The target is a PH domain-like protein from Candida tenuis, and the sequence used may be just one domain of it. The site spreads across its beta strands, taking in nearby loops and part of a helix. All structures and outcomes here come from computation, and none has been measured in an experiment.

Target sequence: MLFEKEKNPPYTTKGVGELKLLKNSETGKSRILVRADGGLRVLLNSGIQGNFQYETISDGLVRFPVINSDQKLDTFVIKVKTKDDGEQLVAKLNELKN

The starting design, a 79-residue minibinder: SPPPEDDLPGYFAVPFGNGDAEVAAFSISSPEERARFRVALFEFLMGADPDIGPERARRYIDREVALMEAELARRRAAQ

This is the structural model for those sequences.
Amino acid sequence: MLFEKEKNPPYTTKGVGELKLLKNSETGKSRILVRADGGLRVLLNSGIQGNFQYETISDGLVRFPVINSDQKLDTFVIKVKTKDDGEQLVAKLNELKN
Amino acid sequence: SPPPEDDLPGYFAVPFGNGDAEVAAFSISSPEERARFRVALFEFLMGADPDIGPERARRYIDREVALMEAELARRRAAQ
């Protein structure tokens, strides 16, 4: 009996969800949150940090680096529907970061 | 008025016209993760933007690796 032994997924998280940008008016801090539509699965929940430069990769693709802990650094790629959506997202991220 | 986010007390939605997004996360914390990162990001970019082309995708990946390695170096120096 033969078994398929090897699965090497290339990434730690992948999915589609509703993207929200959030602000705390008391602290001035901002966050990004992406949750999957069919459930309460959190795909991305991170501060929008002033030490990062948020940029488009190409039309509709945005780089979003994340520091999860002193030992972990992840990078997210965020895909949105249109070039204009990506440019608006980048502009808003760089406006909100601190 | 909109309610706050359930798991983020004190946070309220900023008006922003974008709805759904696809996301993918790529770990770079270990030497093994960094060795696989280039292949993983290339495959994702080629699938996500068919118009990017392999040369532009590879140039972006090279730049991203350099930026991430610089960030890791800054974190080590801060420890």
């Amino acid at each position: 009996m033969l078994f398929e032994k090897e699965k090497n997924p290339p990434y730690t998280t992948k999915g589609v969800g509703e993207l929200k940008l959030l602000k705390n008016s008391e602290t001035g801090k901002s966050r990004i949150l992406v949750r999957a539509d069919g459930g309460l699965r959190v795909l991305l929940n991170s501060g929008i940090q002033g030490n990062f430069q948020y940029e488009t990769i190409s039309d509709g693709l945005v780089r979003f680096p994340v520091i999860n802990s002193d030992q972990k650094l992840d990078t997210f790629v965020i895909k949105v529907k249109t070039k204009d959506d990506g440019e608006q997202l980048v502009a808003k991220l760089n406006e909100l970061k601190n | 008025s909109p309610p706050p986010e359930d798991d983020l007390p004190g946070y309220f939605a900023v008006p922003f016209g974008n709805g759904d997004a696809e996301v993918a996360a790529f770990s770079i914390s270990s030497p093994e993760e960094r060795a696989r990162f280039r292949v993983a990001l290339f495959e994702f970019l080629m699938g996500a933007d068919p118009d990017i082309g392999p040369e532009r995708a590879r140039r972006y990946i090279d730049r991203e690796v350099a930026l991430m390695e610089a960030e890791l170096a800054r974190r080590r120096a801060a420890q």

The binder's N-terminal loop lies along the target and leads into a strand that pairs with target backbone on both sides, around Gly15 and Val77. Two binder helices cover the surface around the target's Ile57, Arg63 and Leu73. This design is the initial running best.

Round 1 changes Pro15 to Glu in the loop and Glu64 to Lys in the second helix, for a large predicted loss. Pro15 only grazes the target, whereas Glu64 forms a salt bridge with target Arg63 and a hydrogen bond with Thr75. Lysine could repel that arginine, but the variant cannot be placed reliably, and neither substitution is tested alone.

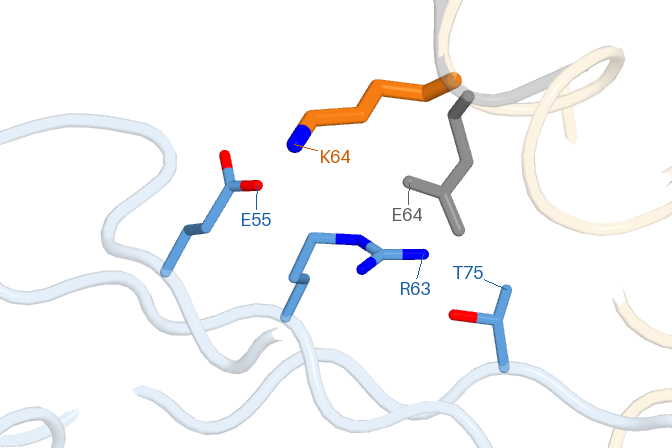
Glu64 to Lys, overlaid on the earlier pose near target Glu55, Arg63 and Thr75, with the old side chain gray, the new one orange and target residues blue. In every panel, a dashed line is a polar contact in that particular model; the discussion ignores those that don't recur across predictions.

Round 2 shortens loop residue Glu5 to Asp, and the prediction is essentially unchanged. Aspartate keeps the salt bridge to target Arg35 but gives up the one to Lys20, along with packing against Leu22 and Leu33. The longer reach appears dispensable.

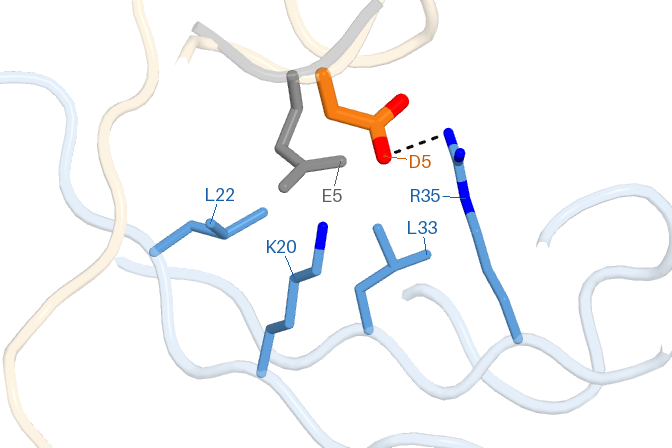
Glu5 to Asp beside target Lys20, Leu22, Leu33 and Arg35.

In round 3, Ala21 to Leu in the strand and Phe44 to Gln in the first helix bring a large predicted loss. Leucine reaches target Val80, but the backbone hydrogen bond to Gly17 disappears. Glutamine loses the phenyl ring's contacts with target Lys14 and Val77. Either disturbed strand pairing or poorer packing could be responsible.

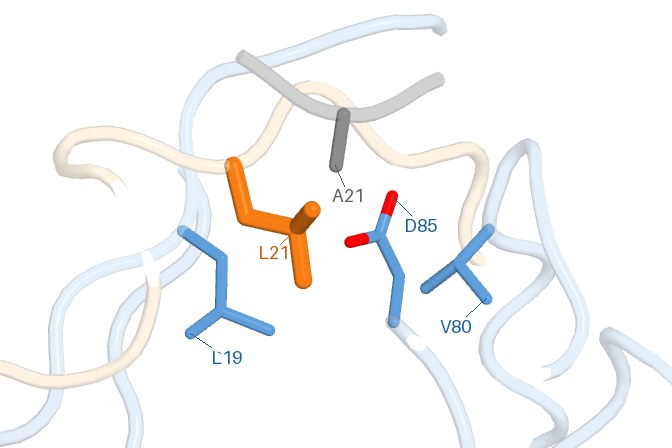
Ala21 to Leu near target Leu19, Val80 and Asp85, with the old binder overlaid on the new pose.

Round 4, Phe16 to Pro in the loop, comes out about even. Phenylalanine nestles among target Leu19, Leu21, Gln88, Leu89 and Lys92, while proline touches only Leu21. The contacts do not explain why shedding so much packing costs so little.

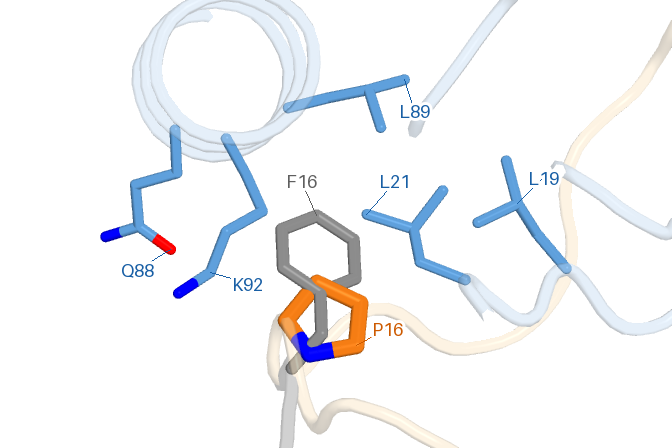
Phe16 to Pro among target Leu19, Leu21, Gln88, Leu89 and Lys92.

Round 5 combines Phe26 to Asn in the strand with Glu71 to Gln in the second helix, and the predicted loss is large. Asn26 keeps the backbone bond to target Thr75, and Gln71 still rests on target Phe52 and Leu73. Nearby, however, binder Val23 loses target Leu43 and Ile78, and binder Ala25 loses its bond to Thr13, suggesting that the strand sits differently.

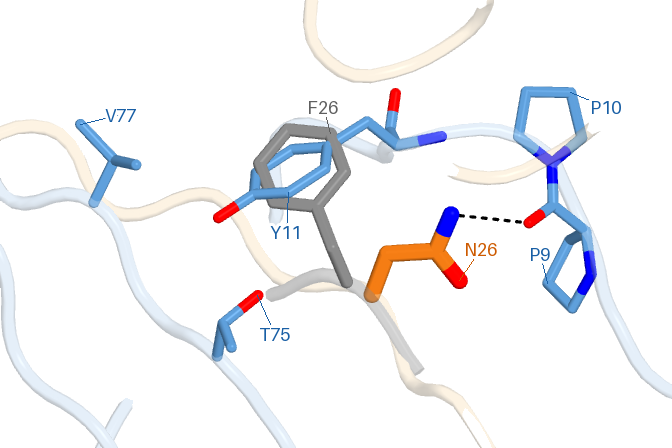
Phe26 to Asn near target Pro10, Tyr11, Thr75 and Val77.

Round 6 takes Phe26 to Tyr, with no appreciable predicted change. Tyrosine preserves the backbone bond to target Thr75 and adds contact with the target's Tyr11. Asparagine does both too, so the aromatic ring may be what matters, though the second substitution in round 5 clouds the comparison.

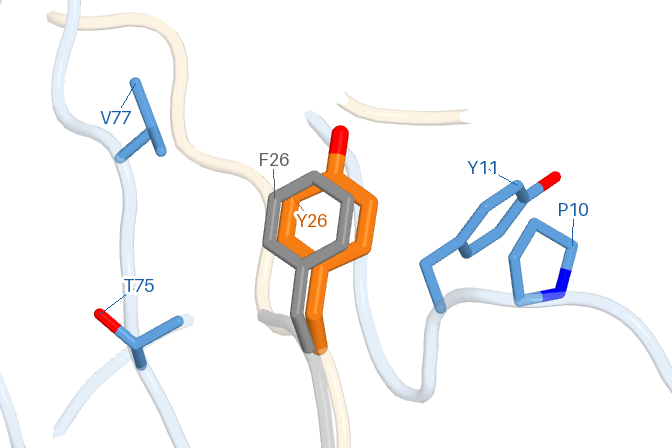
Phe26 to Tyr near target Pro10, Tyr11, Thr75 and Val77.

Gly10 to Asn in the loop and Leu45 to Ile in the first helix leave the prediction level in round 7. Asn10 gains a backbone bond to target Ser25 and touches Glu26, while Ile45 largely withdraws from target Ile57. These effects may cancel, or both may be minor.

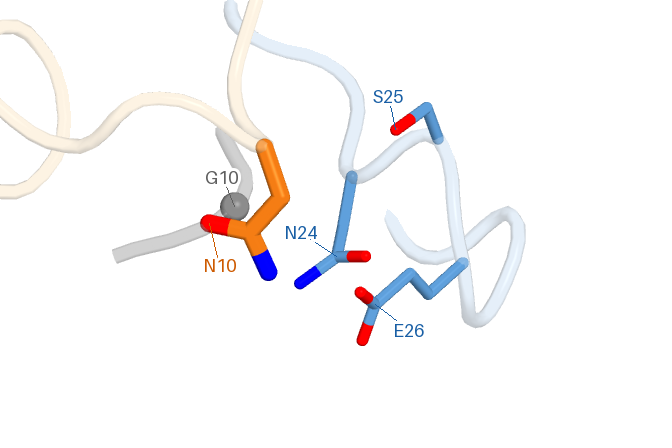
Gly10 to Asn beside target Asn24, Ser25 and Glu26.

Round 8 makes the single substitution Glu64 to Asn and suffers a large predicted loss. The shorter, neutral side chain forms neither the salt bridge to target Arg63 nor the hydrogen bond to Thr75, and binder Val23 also loses some packing. The likely lesson, consistent with lysine in round 1, is that this spot suits an acid long enough to reach both partners.

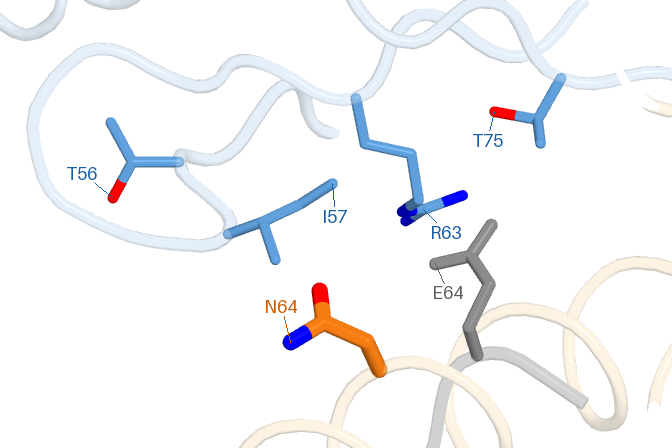
Glu64 to Asn facing target Ile57, Arg63 and Thr75.

Round 9 tries Phe44 to Gln by itself. The result is a large predicted loss. The ring lies against target Val77 and Lys14, whereas the polar amide merely brushes Leu61, so hydrophobic cover seems important here. This substitution is enough to account for round 3, leaving the effect of Ala21 to Leu unknown.

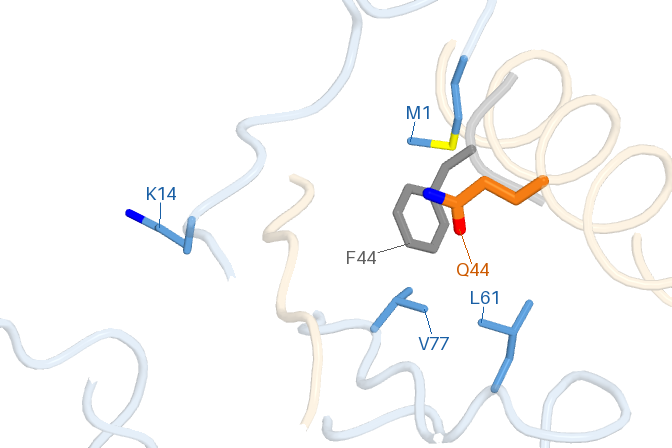
Phe44 to Gln near target Lys14, Leu61 and Val77.

Round 10 pairs Phe26 to Pro with Leu67 to Arg in the second helix, at a large predicted loss. Proline has no amide hydrogen to donate, and the backbone bond to target Thr75 vanishes. Arg67 gains a salt bridge to target Glu55 but sits close to the positive charge of target Arg63. Both are plausible causes.

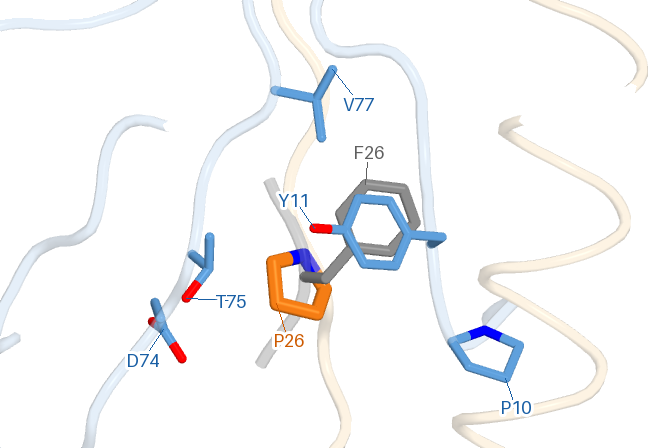
Phe26 to Pro near target Tyr11, Asp74 and Thr75.

In round 11, Ala13 to Tyr in the loop makes little difference to the prediction. Alanine hardly reaches the target, while tyrosine lies against its Lys20 and Leu22. Covering more surface here apparently adds little.

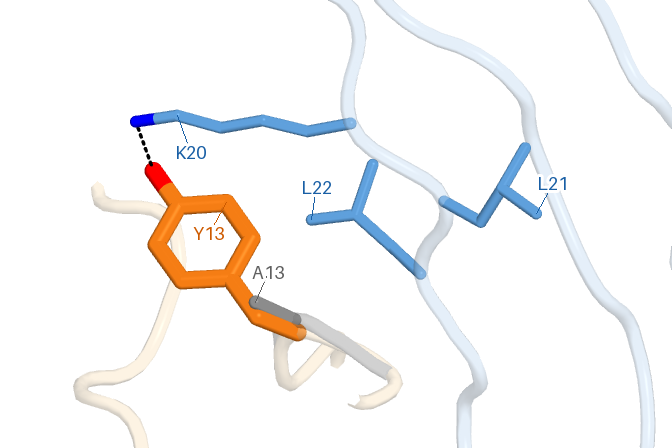
Ala13 to Tyr beside target Lys20, Leu21 and Leu22.

Round 12 changes Phe12 to Val in the loop and Glu22 to Asp in the strand, and roughly ties with the running best. Their respective backbone bonds to target Lys23 and Lys79 survive, and Asp22 still touches target Val16. Positions that work mainly through backbone may leave some freedom in the side chain.

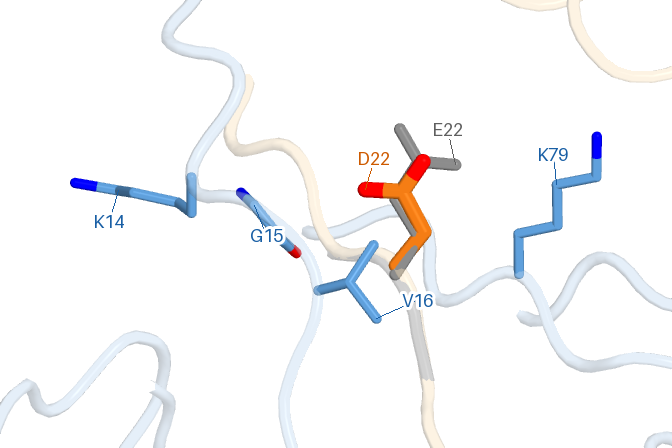
Glu22 to Asp near target Lys14, Val16 and Lys79.

Asp20 to Tyr in the strand joins Glu64 to Asn in round 13, giving a predicted loss. Tyr20 extends the packing on target Val16 and Gly17 to Glu18, while Asn64 offers target Arg63 a hydrogen bond in place of the salt bridge. The loss is smaller than with Asn64 alone, so tyrosine may partly compensate.

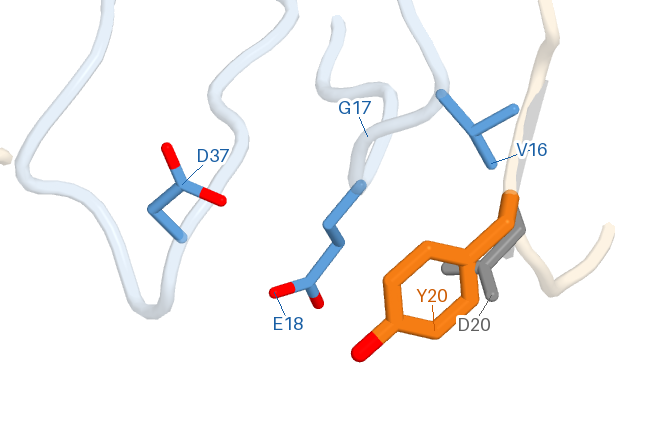
Asp20 to Tyr beside target Val16, Gly17 and Glu18.

Round 14 brings Tyr11 to Glu in the binder's loop and Arg56 to Ala in its second helix, and the prediction holds steady. Glutamate trades some of tyrosine's broad packing for a salt bridge with target Arg31, and alanine lets go of target Ser58. New loop contacts, including a salt bridge from binder Asp6 to target Arg35, may make up the difference.

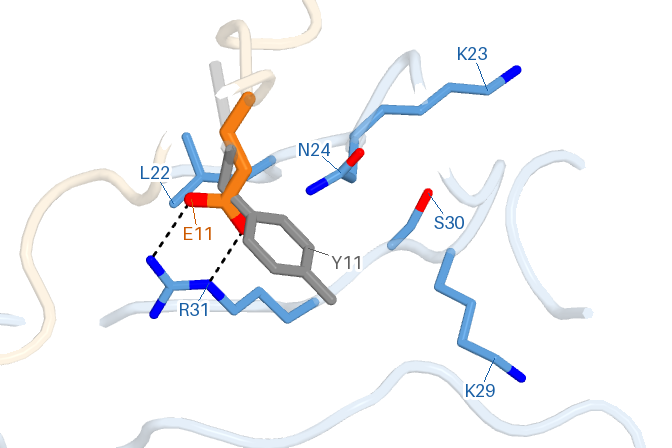
Binder Tyr11 to Glu near target Leu22, Asn24 and Arg31.

Round 15 enlarges strand residue Val23 to Phe, and a predicted loss follows. The ring keeps valine's contacts with target Val34, Leu43 and Ile78 and adds packing against Gly15 and Phe76. Those contacts alone do not explain the loss, though the pocket may be too tight for the extra bulk.

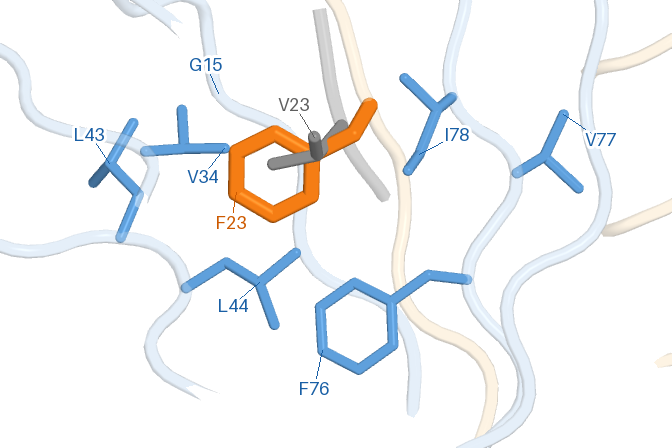
Val23 to Phe among target Val34, Leu43, Phe76 and Ile78.

Round 16 combines Phe12 to Val with Ala25 to Pro in the strand, for a predicted gain. Val12 retains the backbone bond to target Lys23. Pro25 gives up alanine's backbone bonds to target Thr12 and Thr13 but fits against Thr13, Lys14 and Phe76. Its ring may hold the strand in a suitable shape, although the pairing prevents assigning credit. Both substitutions carry forward into the new running best.

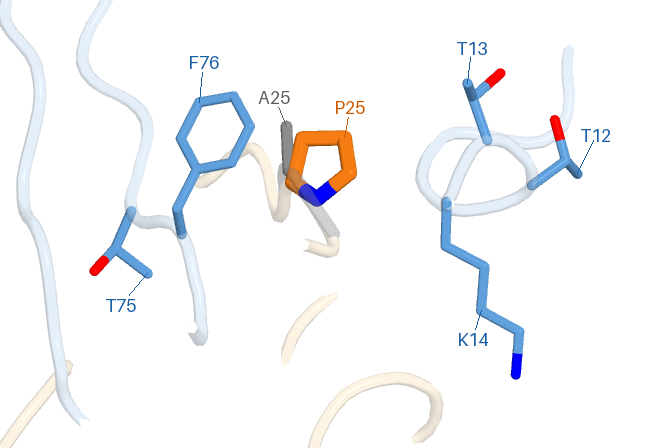
Ala25 to Pro near target Thr12, Thr13, Lys14 and Phe76.

Round 17 returns Pro25 to Ala and changes loop residue Ser29 to Asp, producing a predicted loss. Alanine recovers its backbone bonds to target Thr12 and Thr13, while aspartate loses serine's hydrogen bond to the backbone of target Leu73. This fits a useful role for Pro25, but Asp29 could also be the cause. Neither substitution is kept.

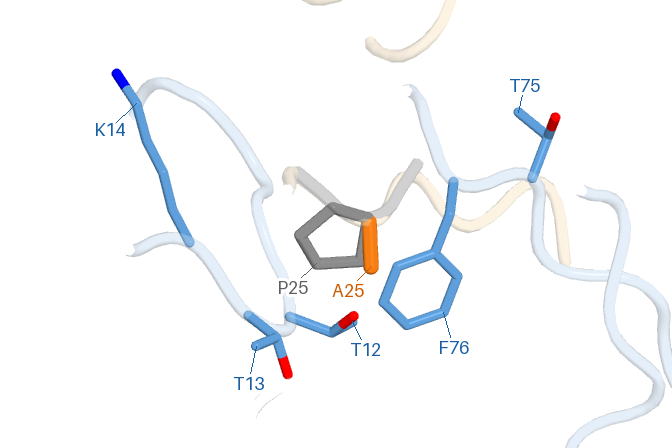
Pro25 to Ala near target Thr12, Thr13, Lys14 and Phe76.

In round 18, Tyr60 to Pro in the second helix yields a predicted gain and joins the running best. Proline stays against target Ile57 and drops tyrosine's contact with target Arg63, while binder Ile28 settles onto target Leu73, Asp74 and Thr75. Proline often bends a helix, so the benefit may come from a shift in how the binder sits.

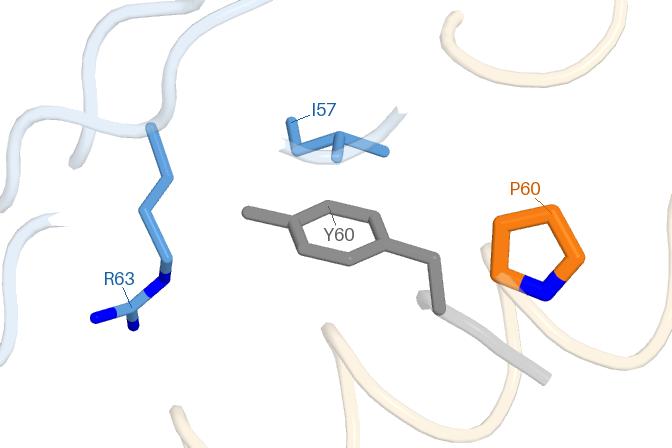
Tyr60 to Pro beside target Ile57 and Arg63.

Round 19 takes Pro60 to Glu and shows a predicted loss, so proline stays. Both side chains touch target Ile57, but with glutamate, binder Ile28 loses target Asp74 and Thr75, and binder Glu22 loses a salt bridge to target Lys14, even as other contacts return. Proline's advantage over both tyrosine and glutamate suggests an effect of backbone shape.

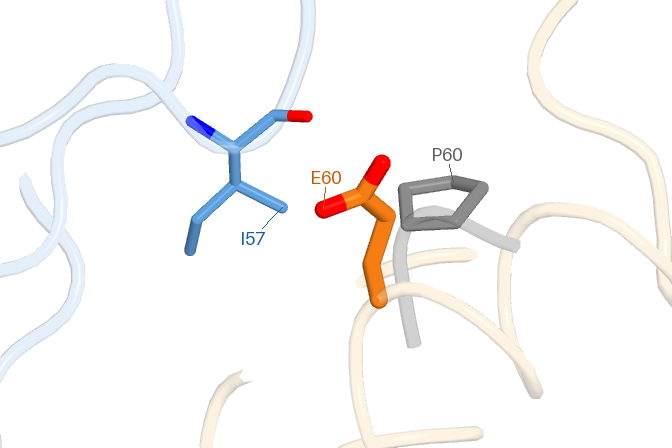
Pro60 to Glu beside target Ile57.

The best design overall comes from round 18 and carries Phe12 to Val, Ala25 to Pro and Tyr60 to Pro. It is a predicted gain over the start, with a confidently modelled interface.

Its sequence: SPPPEDDLPGYVAVPFGNGDAEVAPFSISSPEERARFRVALFEFLMGADPDIGPERARRPIDREVALMEAELARRRAAQ

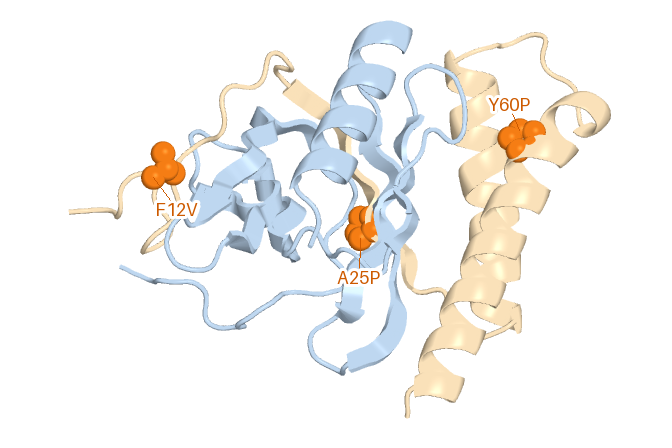
The final complex, with the target pale blue, the binder pale orange and the substituted side chains Val12, Pro25 and Pro60 as orange spheres.

For this target, the predictions favor a binder strand paired with target backbone on both sides, with compact valine at position 23 facing target Val34, Leu43 and Ile78, and probably an aromatic residue at 26. From the helices, they favor hydrophobic Phe44 over target Val77, acidic Glu64 against target Arg63, and Pro60 beside target Ile57. Pro25 is favored in combination with Val12. Loop positions 5, 10, 11, 13 and 16 tolerate the substitutions tried, without clear benefit. The predictions argue against a polar amide at 44, removing the negative charge at 64 and extra bulk at 23, and, less certainly, against asparagine or proline at 26.